User: Which surface does this minibinder cover on its target, a Rho-GAP domain-containing protein from Betaproteobacteria?

Target: MSTAGLFSRTGVRYEVALDVLGAIIAHHSEQIAIERDKPQPDENAIKVAELAKSSLRDLREALEPDDEDGIESVIQRFGQQARDLYASN

Starting binder: SEEEEEEAALEEEGRKALEALQLYIELTKARHGPEAAEEDEELYARLQKALDARDFPEFERLLAQIQ

A model of the two together, with the target as the first chain:
Amino acid sequence: MSTAGLFSRTGVRYEVALDVLGAIIAHHSEQIAIERDKPQPDENAIKVAELAKSSLRDLREALEPDDEDGIESVIQRFGQQARDLYASN
Amino acid sequence: SEEEEEEAALEEEGRKALEALQLYIELTKARHGPEAAEEDEELYARLQKALDARDFPEFERLLAQIQ
Repeated sequence: MSTAGLFSRTGVRYEVALDVLGAIIAHHSEQIAIERDKPQPDENAIKVAELAKSSLRDLREALEPDDEDGIESVIQRFGQQARDLYASN
Repeated sequence: SEEEEEEAALEEEGRKALEALQLYIELTKARHGPEAAEEDEELYARLQKALDARDFPEFERLLAQIQ
């Protein structure tokens, strides 16, 4: 195991990629719960959020620790989305 | 030289790890409040110091504590 390989394969970037996807999934779960508590829930919004969660769960489950390009893609693409979703807090 | 290129690559990979950790800290604070990230911020500072000193074995040791 090389030092460079250790930083890439077992390092914090893989764990962060998983957590980024998890944070977005958690956001959708919260939005679904809020919408369902409304007097007139928007059922299409719930369906869209459920589909987004399903897609993100599949992506999270498929991501391998040695998939360096995939890990980087998740961080770059979904890291900004996660920041945007939580910025109003 | 080959040694200089290897150390530059290790530094670049370490900076990428720090950038990822910073994102994690930001999300942790946003989701759970600033107190939830206090230990991670301290670890970030130690990781940055080790990387600035090019102490790659110490950097790796510190990374192993992120669990």

Model: It covers a mostly helical patch where the target's nonpolar Val12, Val16, Val20 and Ala82 lie among Arg13, Asp19, Arg83 and Tyr86, along with part of the N-terminal segment. The 67-residue binder meets this surface with helices 1 and 3. All structures and binding outcomes here are predictions from a modeled, scored interface, not measurements. Each step alters the best design so far, called the parent sequence.

User: What does R31Y do in the first step?

Model: Predicted binding is weaker with R31Y. The binder's Arg31, on helix 1, rests against the target's Ala23 and Tyr86. A rigid ring may suit that spot less well than a long, flexible side chain, but the variant cannot be placed reliably on the target, so its contacts are unknown.

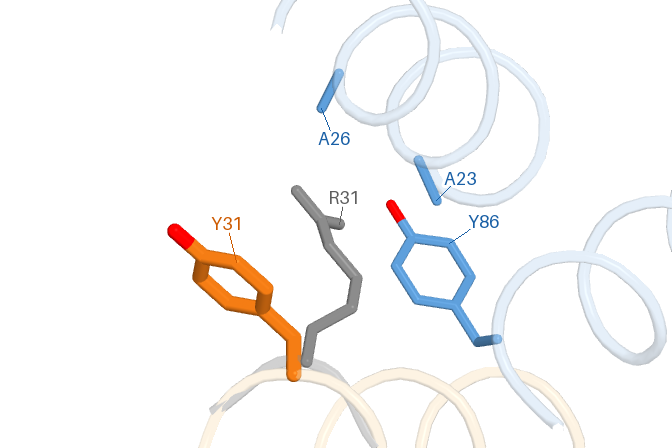
R31Y is overlaid on the parent pose near target Ala23, Ala26 and Tyr86, with the old side chain gray, the new one orange and target residues blue. Throughout, dashed lines are the polar contacts of just the one model drawn; the text goes by what most predictions agree on, which may be fewer bonds.

User: How about F59L, on helix 3?

Model: F59L scores below the parent sequence. The binder's Phe59 has no consistent contact with the target, and the leucine variant's placement is uncertain, so contacts do not explain the result.

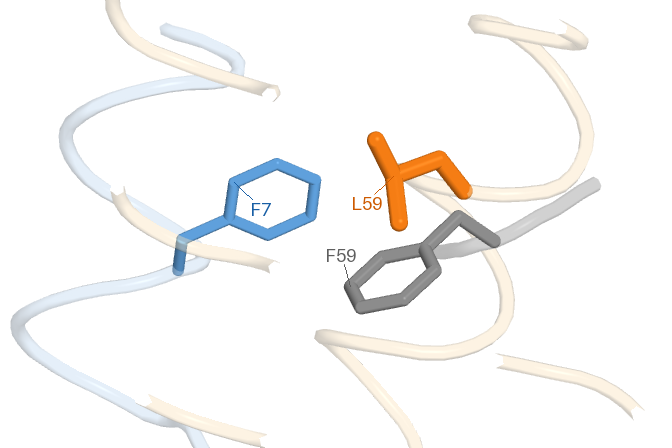
F59L is overlaid on the parent pose beside target Phe7.

User: What happens when E26D and L27M come together?

Model: The pair is inferior by the score. On binder helix 1, Glu26 forms a salt bridge with target Arg83, while Leu27 nestles against target Val20 and Ala82. No dependable arrangement emerges for the variant. Aspartate keeps the charge but may lack the reach, and methionine may fill the nonpolar site less snugly. Either substitution could be responsible.

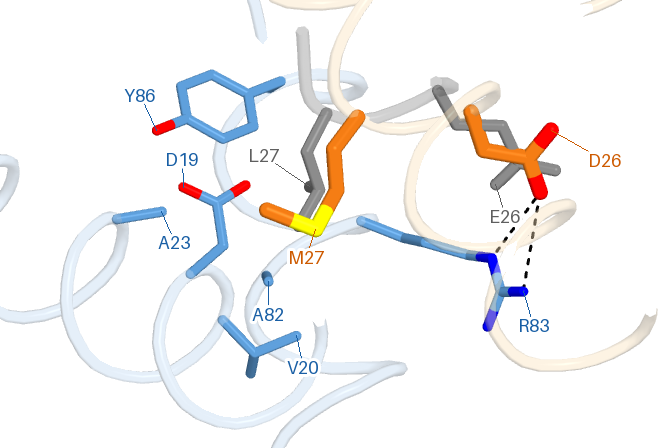
E26D and L27M are shown with target residues including Val20, Ala82 and Arg83.

User: And K16S with A20Y?

Model: Together they make predicted binding weaker. In the parent sequence, Lys16 and Ala20 of helix 1 both lie against target Arg13, and Ala20 also meets target Val16. Serine may give up the packing of lysine's long chain, or tyrosine may crowd a close approach. With the variant's position unresolved, both ideas remain inferences.

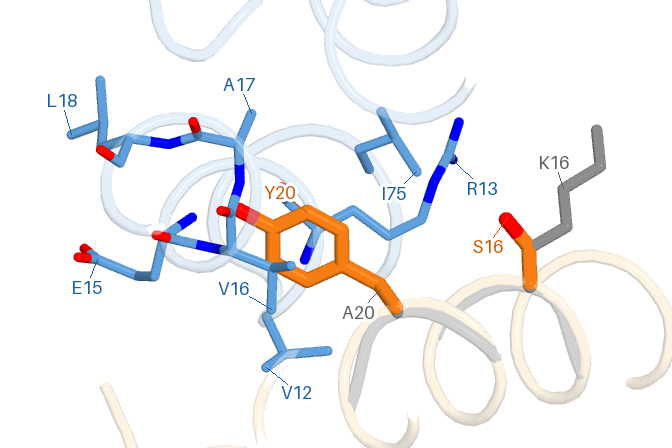
K16S and A20Y are overlaid on the parent pose near target Arg13, Val16 and Ile75.

User: What comes of pairing A20I with Y24F?

Model: This combination scores below the parent sequence. The binder's Ala20 sits against target Arg13 and Val16, and its Tyr24, a helical turn along, covers target Val16 and Asp19. The variant gives no trustworthy contacts to compare. Isoleucine adds branched bulk and phenylalanine removes a hydroxyl, and this step cannot separate their effects.

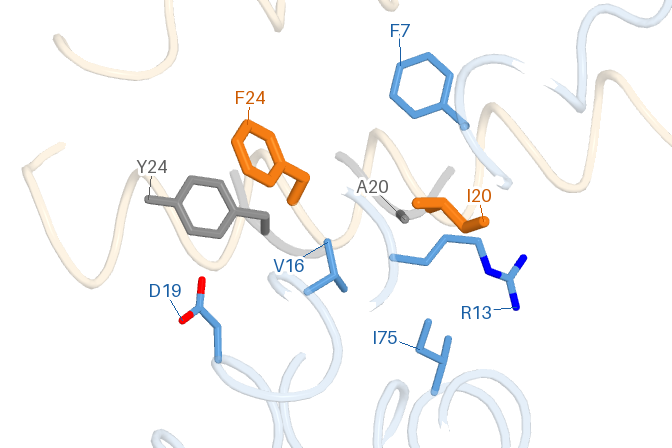
A20I and Y24F are shown with target residues including Arg13, Val16 and Asp19.

User: How does the charge reversal E60R fare?

Model: By the score, E60R is inferior. Glu60, on binder helix 3, leans on Leu6 in the target's N-terminal segment, whereas the arginine variant has no clear placement. A positive charge might be unwelcome near a stretch of target that carries Arg9 and Arg13, though the change in shape could also matter.

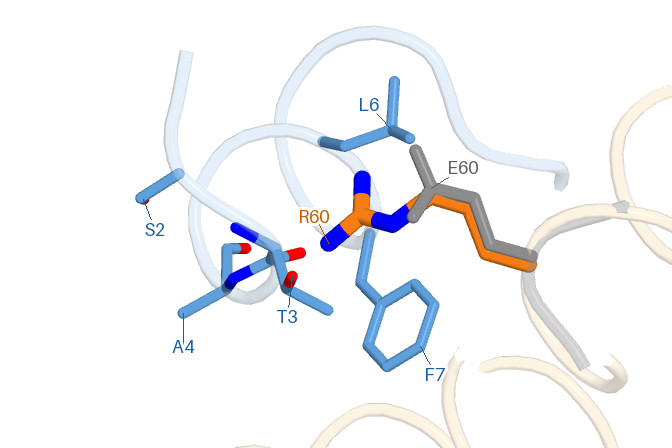
E60R is overlaid on the parent pose near target Thr3, Leu6 and Phe7.

User: What about L27K?

Model: Predicted binding is weaker for L27K. The binder's Leu27 covers target Val20 and Ala82, and where lysine would sit is uncertain. Neither target side chain can compensate for a buried charge. A preference for leucine's branched, nonpolar shape would fit both this result and the earlier pair containing methionine.

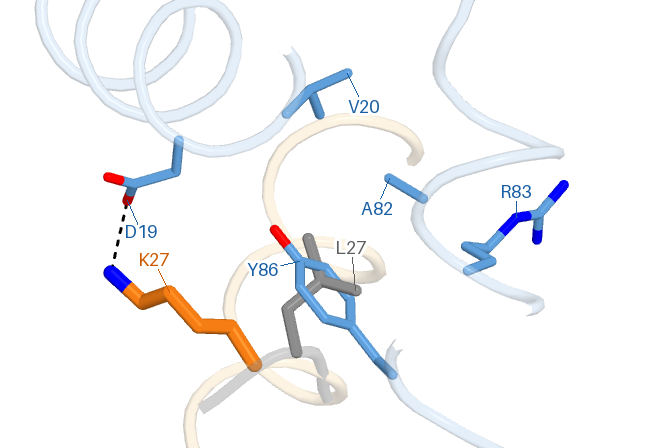
L27K is shown with target residues including Val20, Ala82 and Tyr86.

User: What does E13F do on helix 1?

Model: E13F scores below the parent sequence. The binder's Glu13 only grazes target Phe7. Two aromatic rings can pack well together, but the variant yields no reliable complex to support such a pairing, and the faint original contact does little to explain the loss.

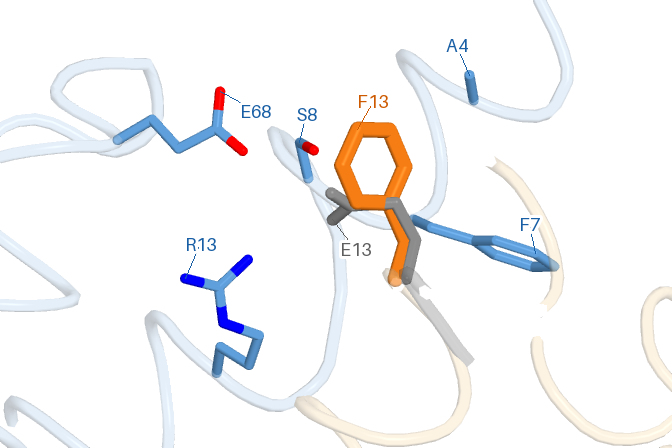
E13F is overlaid on the parent pose near target Phe7, Ser8 and Arg13.

User: How do L23R and Y24W work out together?

Model: They are inferior by the score. The binder's Leu23 fits against target Val20, Gly79 and Arg83, while its neighbor Tyr24 meets target Val16 and Asp19. How the variant docks is unclear. Arginine could be repelled by target Arg83, or tryptophan could be too large, but neither substitution is isolated.

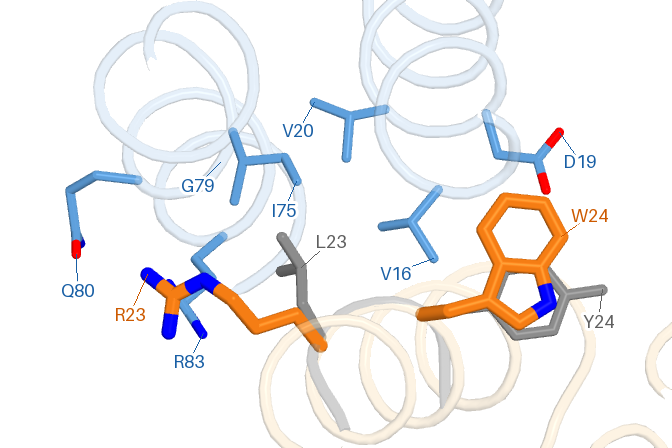
L23R and Y24W are overlaid on the parent pose near target Val16, Asp19, Val20 and Arg83.

User: And A20G by itself?

Model: With A20G, predicted binding is weaker, so the starting design remains the parent sequence. Glycine removes the methyl group that touches target Arg13 and Val16, and it also tends to destabilize helices. The variant has no well-defined placement. Taken with the tyrosine and isoleucine pairs, this suggests that the site suits a small side chain better than a large one or none.

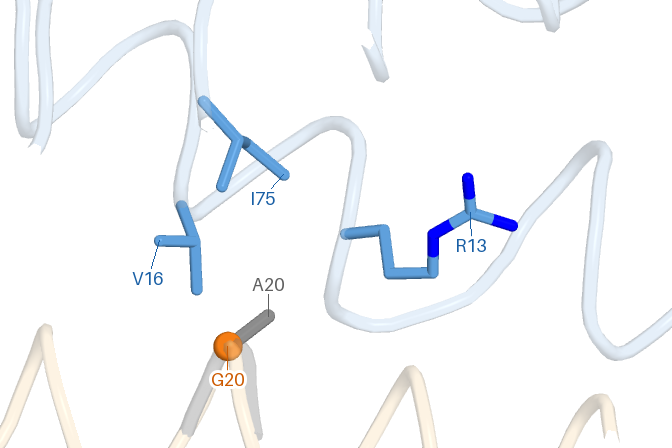
A20G is overlaid on the parent pose near target Arg13, Val16 and Ile75.

User: What happens with E39H, on helix 2?

Model: E39H scores above the parent sequence and is carried forward. Neither glutamate nor histidine at this binder position keeps contact with the target, so the interface offers no direct explanation. Removing a negative charge from a very acidic stretch might ease repulsion within the binder.

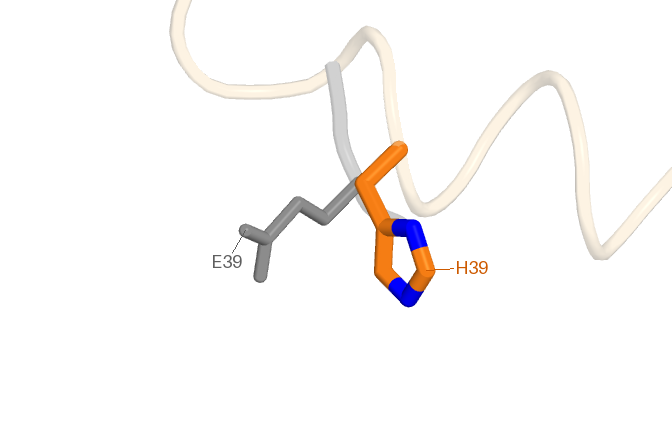
E39H is shown with no target residue close enough to be drawn.

User: How about A17I?

Model: Predicted binding is stronger with A17I, which joins E39H in the parent sequence. On binder helix 1, Ala17 touches target Arg9, whereas Ile17 lies against target Arg13. The binder's Ile66 also gains a contact with target Val12. The larger nonpolar side chain plausibly fills space along the hydrocarbon portion of Arg13 and helps the binder settle.

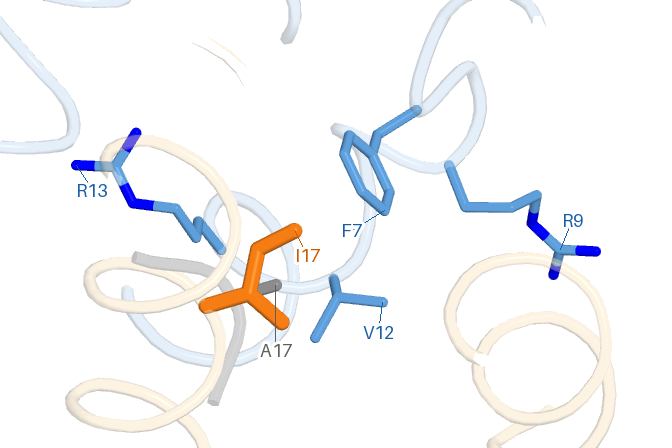
A17I is shown with target Phe7, Arg9, Val12 and Arg13.

User: What do L23K and L63P do together?

Model: This variant scores far below the parent sequence and is dropped. The binder's Leu23 contacts target Val20, Gly79 and Arg83, but Lys23 has no lasting partner. On helix 3, Leu63 meets target Val12, while Pro63 meets target Leu51, with the binder in a different pose. Lysine puts charge into a packing position and proline tends to break helices, so either or both could undo the original fit.

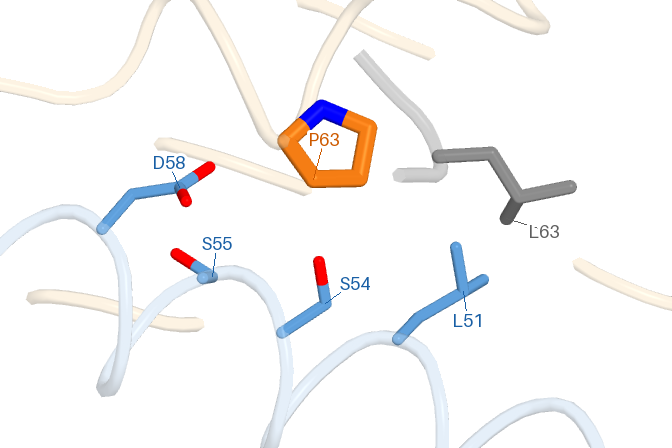
L63P is shown near target Leu51, Ser54, Ser55 and Asp58, with the parent binder overlaid on the variant's pose.

User: What about A20G combined with E42R?

Model: The pair is inferior by the score, and neither substitution is kept. The binder's Ala20 rests on target Val16, whereas Gly20 only brushes Val16 and Arg13. Position 42, on helix 2, has no regular target contact before or after.

Other contacts shift too. The binder loses those of Ile17 with target Arg13, Leu23 with target Gly79, and Tyr24 with target Val16. It gains packing of Glu13 against target Leu6 and Leu23 against target Val16, plus a backbone hydrogen bond from Lys16 to target Arg13. Glycine is a plausible cause of the decline, given its earlier result alone, but E42R may contribute.

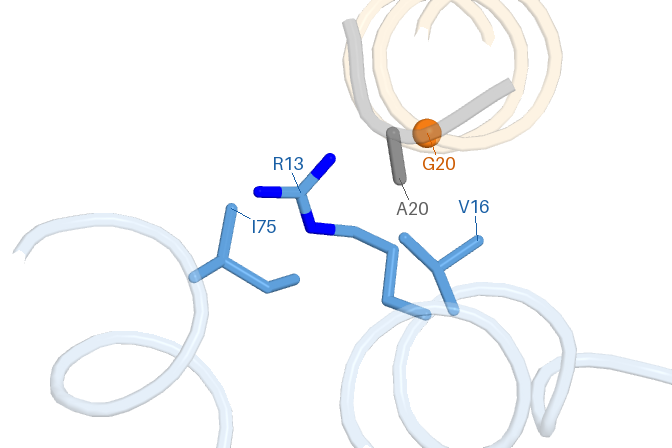
A20G is shown with target Arg13, Val16 and Ile75.

User: How does Y24F fare alone?

Model: Y24F scores about level with the parent sequence, which keeps tyrosine. Both rings lie against target Val16 and Asp19, so the hydroxyl appears to add little. This points toward A20I as the trouble in the earlier pair, although the parent sequence has changed since that step.

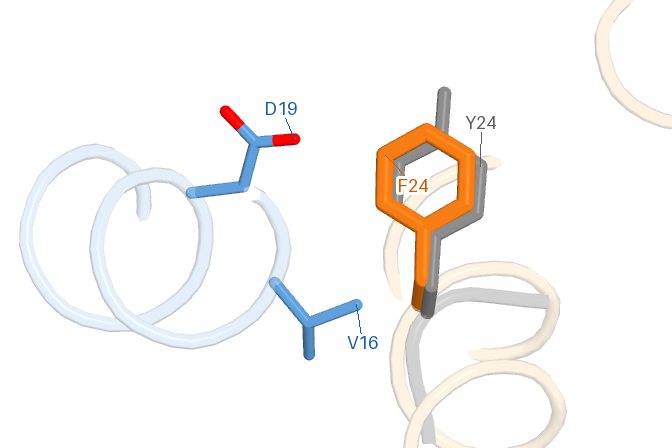
Y24F is shown with target Val16 and Asp19.

User: What comes of A9E with L10K?

Model: The pair is superior by the score, and both substitutions enter the parent sequence. On binder helix 1, Ala9 has no persistent target contact, while Glu9 lightly touches target Leu6. Lys10 lies against target Phe7, as Leu10 does just before this step, presumably using its hydrocarbon chain.

Elsewhere, the binder's Glu13 gains packing against target Leu6, and its Glu60 now meets target Phe7 and hydrogen-bonds to the backbone of target Ser8. Binder Ile66 loses its contact with target Val12. A closer fit to the N-terminal loop may explain the gain, but neither substitution can be credited alone.

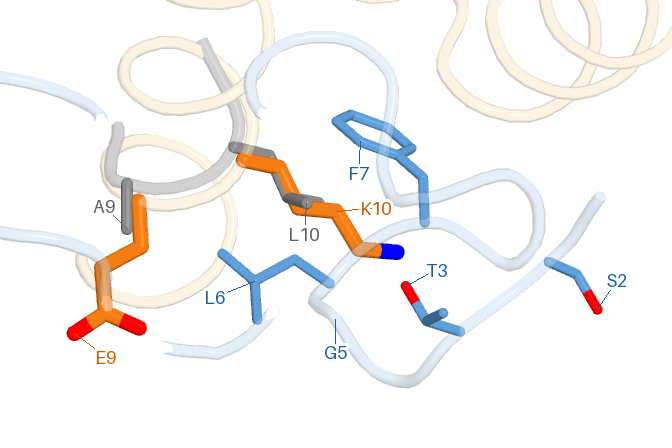
A9E and L10K are shown with target residues including Gly5, Leu6 and Phe7.

User: Which design is best overall?

Model: It carries A9E, L10K, A17I and E39H. Its predicted binding is far stronger than the starting design's, and its interface is modeled with confidence.

Final binder: SEEEEEEAEKEEEGRKILEALQLYIELTKARHGPEAAEHDEELYARLQKALDARDFPEFERLLAQIQ

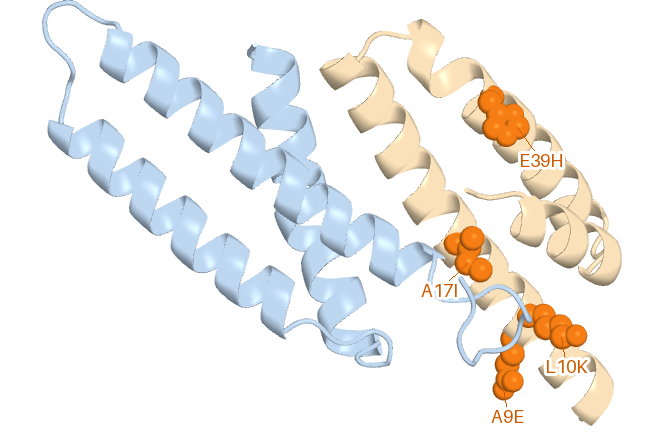
The whole final complex is shown with the target pale blue, the binder pale orange and the side chains that differ from the start as orange spheres.

User: What does this target want from a binder?

Model: Over the target's helices, the predictions favor nonpolar packing flanked by long, charged side chains. The binder's Leu23 and Leu27 cover the area around target Val20, and Ile17 and Leu21 meet target Val12. Target Val16 takes a small alanine at binder position 20 and a ring at 24, either tyrosine or phenylalanine. Around these, binder Glu26 pairs with target Arg83, Lys16 lies along target Arg13, and Arg31 reaches target Ala23 and Tyr86.

At the target's loop, the favored design surrounds Phe7 with binder side chains, including Lys10 and the nonpolar Ile17, Phe56, Phe59 and Leu63. Binder glutamates supply hydrogen bonds, Glu13 to the backbone of target Leu6 and Glu60 to target Ser8 and its backbone.

The predictions disfavor glycine at binder position 20, lysine at 27, tyrosine at 31, phenylalanine at 13, leucine at 59 and arginine at 60. On the less certain evidence of paired substitutions, they also favor avoiding bulk at 20, positive charge at 23, a shorter acid at 26 and proline at 63.